The target is a DUF86 domain-containing protein.

Target sequence: MKNQDIFLIDILDSLEKIEFYAEKGKDSFFQSSLIQDGIIRNLEIIGEATNRLDPSFHSLYPEIDWRGLISLRNILIHQYHRVDLNLIWSFVLKDIPELKEKIQVIHDKQRSSMH

Starting minibinder sequence: SLKFNYVGMPYTIKVNPKTGKAELTTSVLVEQEDVEDFIESLKELAKEFGLKLELEVEYSDENFVKFRVILRGKSAKVLKDFMKVYREIRDANQ

This is the structural model for those sequences.
């Protein structure tokens, strides 16, 4: 259980980096390959960290589609030729803030249960 | 047969404190070739659980559709049970 905290922190760090890269808005995202690559790589890191979490940990927090995060990583790595930047931006705009909020709550609960 | 090829995101459940009725929202990415089967399968499963289903298209291109999925039911428990079965079916199809 303690080792799960490391992977949660990795997920949170990557979510914060995505928000940092996205903070200058949609136009900057579409005009900069550096911003695009930074966001895409951090989406992949989230899936990698999710895969390292125990299946029992996934079961404790079913509001997160942990398998879905792994599947997103697989699409980005293996099917990148089918992925439009507008799709990436839709995840950044709509889904990443909700994911960060829920992962932060989970992390806070894990730390509180140590008391 | 039910077919659920998708990439999902976290779900949120909101509960009406006066009635106990609840609403689940989530986001699902579906490949274009699977969209008709996905919609049919989701409607059938929602009906089996007594849930009202609403689908909104958040994004669409030649390869993918990203849906906002909204489910309404009598309790948060029914919605959680639905999501568990839905994901079991998805995982069995992979």
């Amino acid at each position: 259980m303690k080792n799960q905290d490391i992977f949660l922190i990795d997920i949170l760090d990557s979510l914060e980096k995505i928000e940092f890269y996205a903070e200058k808005g949609k136009d900057s995202f579409f005009q900069s390959s550096l911003i695009q690559d930074g966001i895409i790589r951090n989406l992949e890191i989230i899936g990698e960290a999710t895969n390292r979490l125990d299946p029992s940990f996934h079961s404790l927090y079913p509001e997160i589609d942990w398998r879905g995060l792994i599947s997103l990583r697989n699409i980005l790595i293996h099917q990148y030729h089918r992925v439009d930047l507008n799709l990436i931006w839709s995840f950044v705009l709509k889904d990443i803030p909700e994911l960060k909020e829920k992962i932060q709550v989970i992390h806070d609960k894990q730390r509180s249960s140590m008391h | 047969s039910l077919k659920f090829n998708y990439v999902g995101m976290p779900y949120t459940i909101k509960v009406n404190p006066k009635t106990g009725k609840a609403e689940l929202t989530t986001s699902v990415l579906v490949e274009q070739e699977d969209v008709e089967d996905f919609i049919e399968s989701l409607k059938e499963l929602a009906k089996e659980f007594g849930l009202k289903l609403e689908l909104e298209v958040e994004y669409s291109d030649e390869n993918f559709v990203k849906f906002r999925v909204i489910l309404r039911g009598k309790s948060a428990k029914v919605l959680k049970d639905f999501m568990k079965v839905y994901r079991e079916i998805r995982d069995a199809n992979q």

All structures and outcomes described here are computed predictions, and none was measured experimentally.

## Candidate 1: Y59→K

In the starting binder, Y59 on strand 3 packed against target residues N86 and L87. With lysine in its place, predicted binding was sharply reduced. K59 only grazed the target's N86, L87 and S90, and binder V7 and M9 lost some packing. A slender, charged side chain probably covered this patch less well than a broad ring.

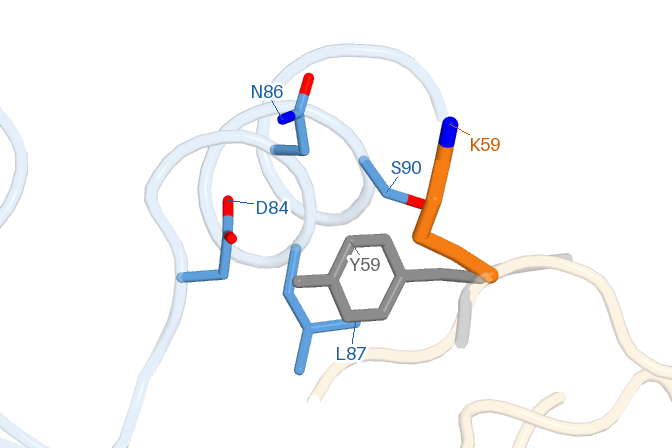
Y59→K near target N86, L87 and S90, with the old side chain gray, the new one orange and target residues blue. Dashes in these pictures mark polar contacts in a single prediction; some don't hold up in repeat predictions, and the text doesn't count them.

## Candidate 2: K66→E

Binder K66, on strand 4, lay against target F91 and formed a salt bridge with target D95. Reversing its charge was predicted to destabilize the complex severely, and no reliable binding arrangement emerged. Glutamate would face another acid, likely turning attraction into repulsion.

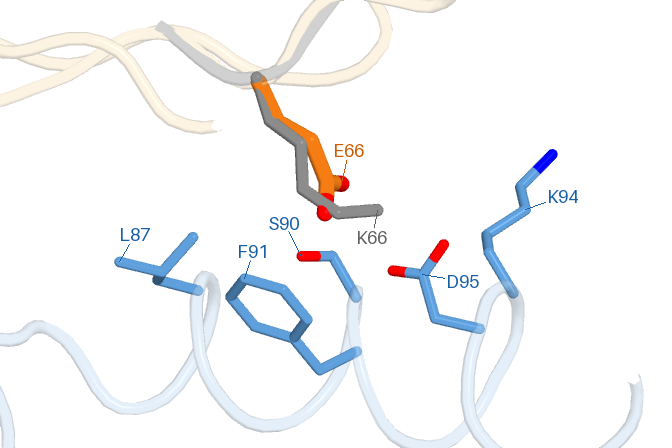
K66→E overlaid on the earlier pose, near target F91 and D95.

## Candidate 3: L29→K

On strand 2 of the binder, L29 touched the target's hydrophobic L87 and F91. The lysine candidate came out far behind in the prediction and could not be placed with confidence. Burying a charge between nonpolar side chains is costly, which probably accounts for the loss.

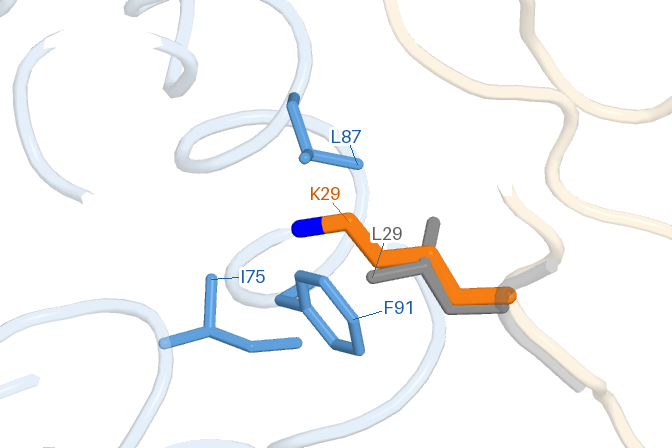
L29→K overlaid on the earlier pose, near target I75, L87 and F91.

## Candidate 4: D91→W

Binder D91, in helix 2, made only glancing contact with target R67. Tryptophan here greatly decreased predicted affinity, leaving the binder's position uncertain. Even a lightly touching acid may have helped by offsetting the arginine's charge, which a neutral ring cannot do.

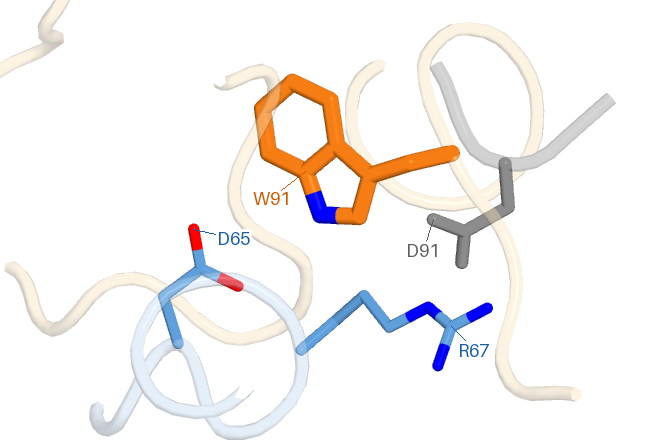
D91→W overlaid on the earlier pose, near target D65 and R67.

## Candidate 5: P10→H

P10, in the binder loop preceding strand 1, rested on target I64, L99 and K102. On substitution with histidine, the modelled interface deteriorated badly. The binder shifted, H10 found no consistent partner, and binder V7 left target G68, S71 and L72. The polar ring may have been a poor match for this largely nonpolar site.

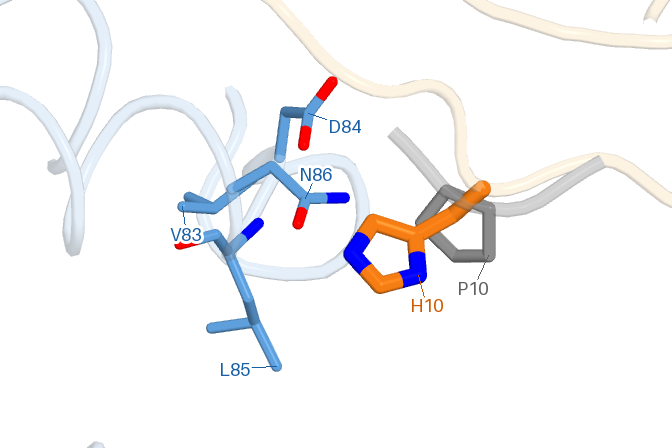
P10→H with the old binder overlaid on the new pose, near target V83, D84, L85 and N86.

## Candidate 6: R90→E

From helix 2, binder R90 formed a salt bridge with target D65 and leaned on target R67. Predicted binding fell steeply with glutamate, and no dependable pose was found. The substitution removed the partner of the target's aspartate and probably set two negative charges side by side.

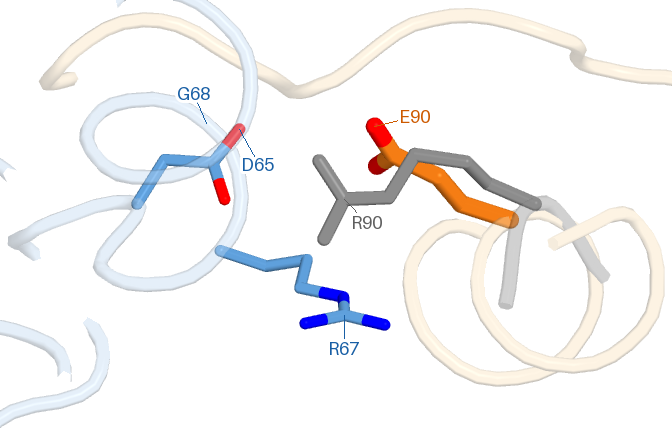
R90→E overlaid on the earlier pose, near target D65 and R67.

## Candidate 7: E31→D

Binder E31, on strand 2, was paired with target R82 in a salt bridge. Shortening it to aspartate put the candidate far behind in the prediction. The bridge survived, yet binder V7, M9 and Y11 lost packing on target G68, F91 and P62, respectively. The local contacts do not explain so large an effect.

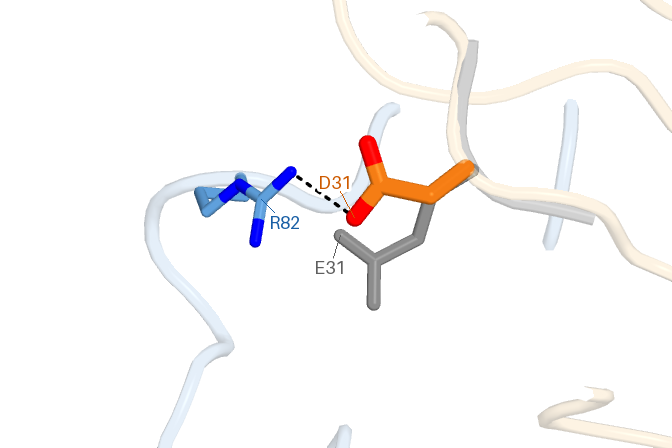
E31→D beside target R82.

## Candidate 8: R90→Y

Binder R90, the partner of target D65 and neighbor of target R67, was next replaced with tyrosine. This was predicted to destabilize the complex greatly, and the model settled on no trustworthy arrangement. Since a neutral ring and an acid had both fared poorly, the positive charge was probably what mattered.

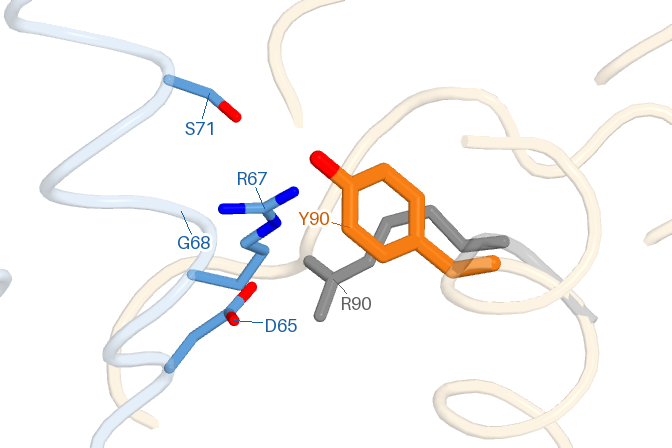
R90→Y overlaid on the earlier pose, near target D65 and R67.

## Candidate 9: F67→Y

Binder F67 sat on strand 4 without any persistent target contact. With a hydroxyl added to its ring, predicted binding was improved, and this candidate replaced the starting sequence as the best design so far.

Y67 did not engage the target either. Its neighbor in the binder, K66, gained a hydrogen bond to target S90, while binder G8 lost its backbone hydrogen bond to target D65 and binder M9 came off target L69. The benefit was presumably indirect, perhaps a small adjustment of the strand, but the contacts do not establish its cause.

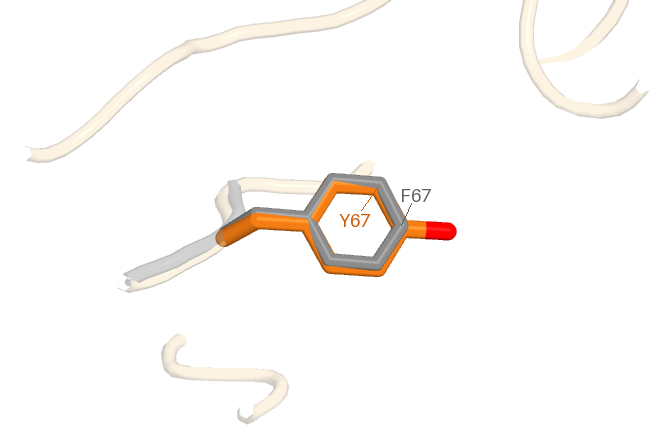
F67→Y, with no target residue close enough to be drawn.

## Candidate 10: S27→A + E33→K + D61→L

In the binder now carrying Y67, S27 on strand 2 brushed target D95, E33 in helix 1 formed a salt bridge with target R82, and D61 on strand 3 lay near the like-charged target D84. Together, the three substitutions sharply decreased predicted affinity.

L61 packed on target L87, but A27 and K33 made no lasting contacts, and binder E31 also lost its bridge to target R82. Leaving that arginine without either acid may have hurt, although no substitution was tested alone.

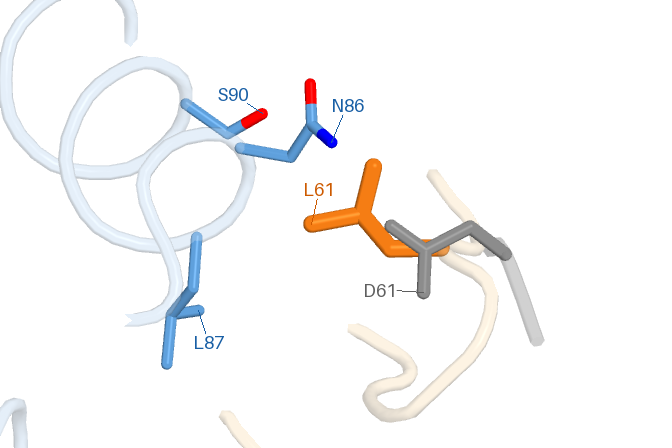
D61→L with the old binder overlaid on the new pose, near target N86, L87 and S90.

## Candidate 11: M9→F

M9, in the binder's loop, packed against target F91 and D95. The modelled interface deteriorated greatly with phenylalanine. F9 touched the same two residues, but binder E33 and R87 lost their salt bridges to target R82 and D65, and binder R90 came off target R67. The rigid ring may have fitted only by displacing other parts of the binder.

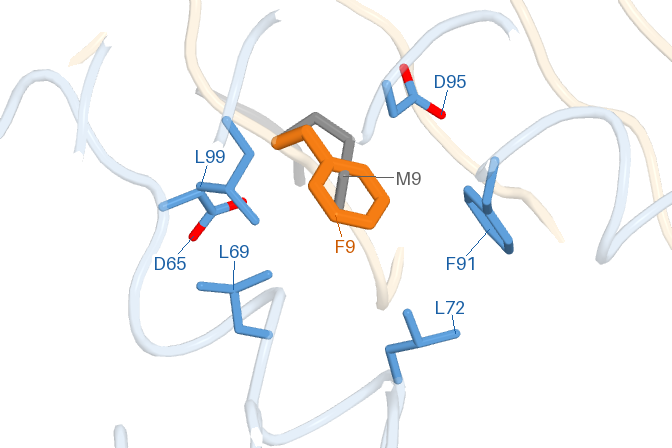
M9→F near target L69, F91 and D95.

## Candidate 12: D91→L

In the best design so far, binder D91 formed a salt bridge with target R67. Leucine at this position came out far behind in the prediction, with no credible docking arrangement. Like tryptophan, it offered the arginine no opposite charge, strengthening the inference that this site favors an acid.

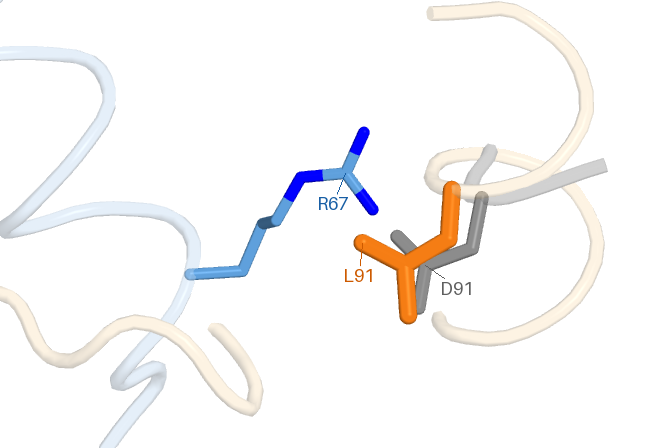
D91→L overlaid on the earlier pose, beside target R67.

## Candidate 13: G8→F + P10→H + N63→G

All three positions lay in binder loops. G8 skimmed target D65 and G68, P10 packed on target I64, L99 and K102, and N63 lay against target R82 and hydrogen-bonded to its backbone. Predicted binding was strongly reduced by the combination.

Nevertheless, many contacts appeared. F8 packed on and hydrogen-bonded to target D65, H10 added target E98 and the backbone of D95, and binder M9 gained contacts too. At target R82, G63 made a backbone hydrogen bond but no packing, and binder E33 lost its salt bridge. Those losses may have outweighed the gains, though the individual effects cannot be separated.

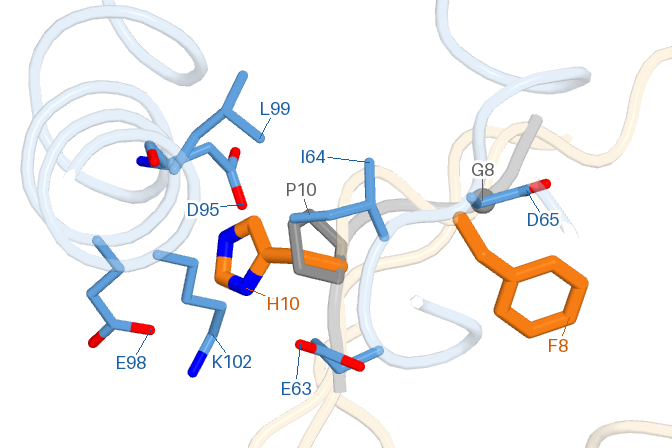
P10→H and G8→F near target I64, D65, D95, E98, L99 and K102.

## Candidate 14: M9→L

Binder M9, resting on target F91 and D95, was exchanged for the similarly sized leucine. Predicted affinity decreased drastically, and the binder had no well-defined placement. Taken with the phenylalanine result, this suggested that hydrophobicity was not enough and that the site suited methionine's flexible, unbranched chain.

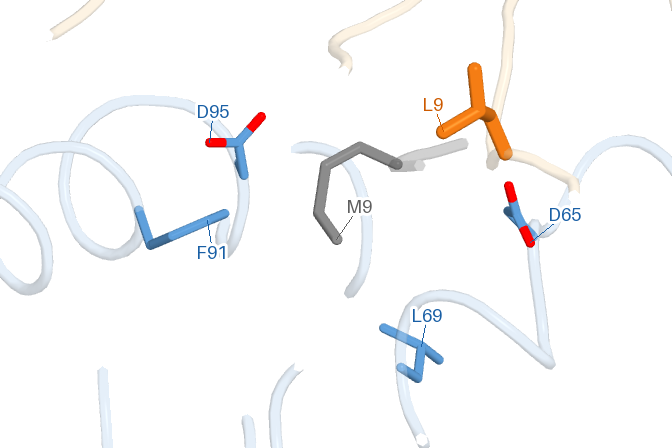
M9→L overlaid on the earlier pose, near target L69, F91 and D95.

## Candidate 15: E31→L + E58→D + Y59→I

Binder E31 formed a salt bridge with target R82. On the binder's strand 3, E58 sat near the like-charged target D95, and Y59 packed on target N86 and L87. The triple substitution was predicted to destabilize the complex substantially.

L31 scarcely reached target R82, D58 gained a salt bridge with target K94, and I59 kept both of the tyrosine's partners. Isoleucine may have covered them less well than the ring, but the contacts point to no single cause.

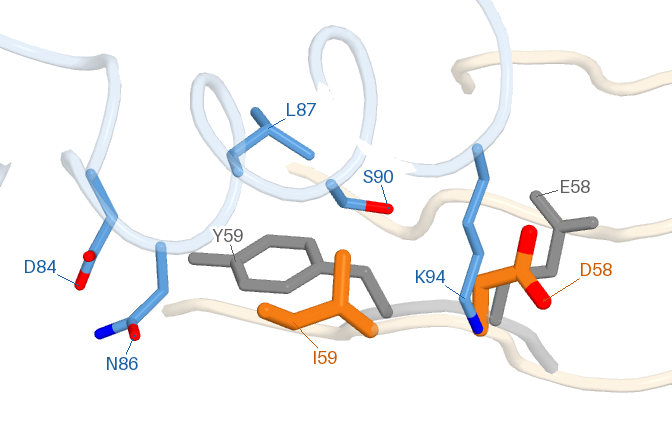
Y59→I and E58→D near target N86, L87, S90 and K94.

## Candidate 16: V7→N

From the binder's loop, V7 nestled against G68, S71 and L72 on a target helix. With asparagine, predicted binding was much reduced and the pose became unreliable. Glycine leaves a hollow on a helix that a nonpolar side chain can fill, whereas an amide would probably shed water there without finding enough hydrogen-bond partners.

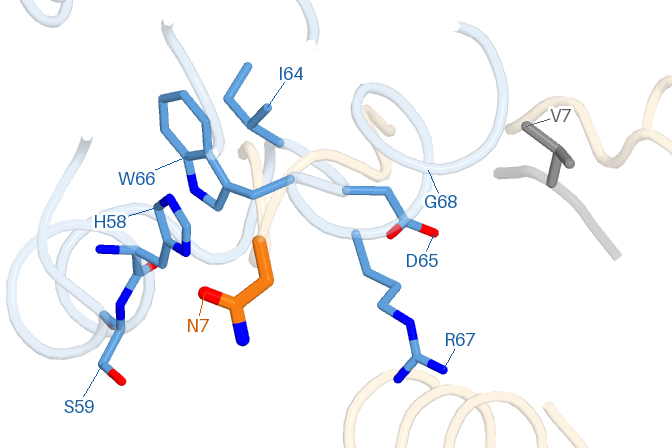
V7→N overlaid on the earlier pose, near target D65, W66, R67 and G68.

## Candidate 17: N63→K

Binder N63 packed against target R82 and hydrogen-bonded to its backbone. The lysine candidate finished far behind in the prediction, without a convincing bound structure. A longer, positive side chain likely gave up the amide's close fit while repelling the arginine.

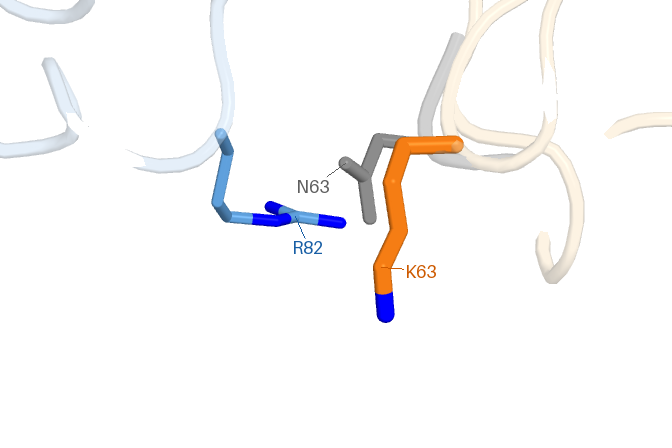
N63→K overlaid on the earlier pose, beside target R82.

## Candidate 18: V7→I + P10→F + E31→S

In the binder, V7 touched target G68, S71 and L72, P10 touched target I64, L99 and K102, and E31 formed a salt bridge with target R82. With all three replaced, the modelled interface improved, and the substitutions were kept.

I7 retained valine's contacts and also reached target I75, while F10 retained proline's and added target D95 and E98. Between them, binder M9 regained target L69 and formed a backbone-to-backbone hydrogen bond with target D65. S31 hardly touched target R82, but binder E33 still paired with it. Fuller nonpolar packing by the loop plausibly outweighed the lost bridge, although no one substitution can be credited.

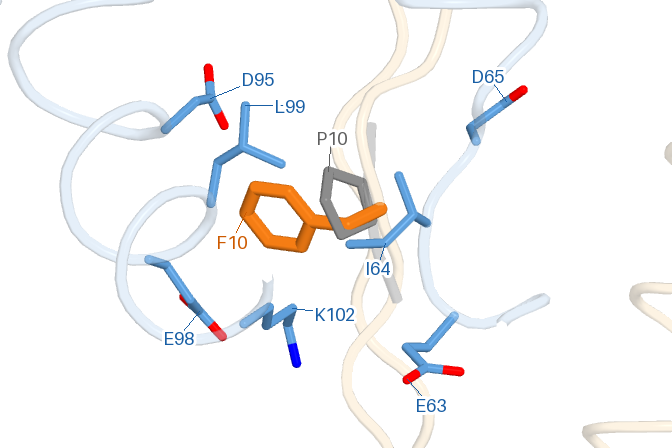
P10→F near target I64, D95, E98, L99 and K102.

## What the predictions favor

The best design overall was candidate 18, carrying V7→I + P10→F + E31→S + F67→Y. Its interface was modelled with confidence, and its predicted binding was greatly improved over the start.

Final sequence: SLKFNYIGMFYTIKVNPKTGKAELTTSVLVSQEDVEDFIESLKELAKEFGLKLELEVEYSDENFVKYRVILRGKSAKVLKDFMKVYREIRDANQ

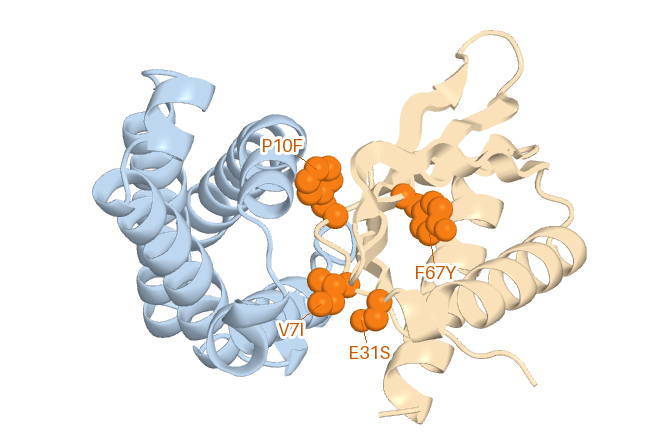
The final complex, with the target pale blue, the binder pale orange and the side chains that differ from the start as orange spheres.

The predictions favored a closely fitting, nonpolar binder loop. Isoleucine at position 7 covered target G68, S71, L72 and I75, methionine at 9 lay on target L69 and F91, and phenylalanine at 10 covered target I64 and L99. The backbones of binder M9 and Y11 hydrogen-bonded to those of target D65 and E63. On the binder's strands, leucine at 29 and tyrosine at 59 suited the patch around target L87, while tyrosine at 67 seemed to help indirectly.

Around this packing, the models favored complementary polar groups: binder K66 for target D95, binder R90 for target D65, binder D91 for target R67, and binder E33 and N63 for target R82. The salt bridge from binder position 31 was dispensable, at least alongside I7 and F10.

The changes to avoid, by these predictions, were removing or reversing the charges at binder positions 66, 90 and 91, placing lysine at 29, 59 or 63, and putting asparagine at 7 or histidine at 10. Even conservative substitutions such as M9→L and E31→D fared poorly, so neither chemical similarity nor a retained contact ensured that predicted binding would hold.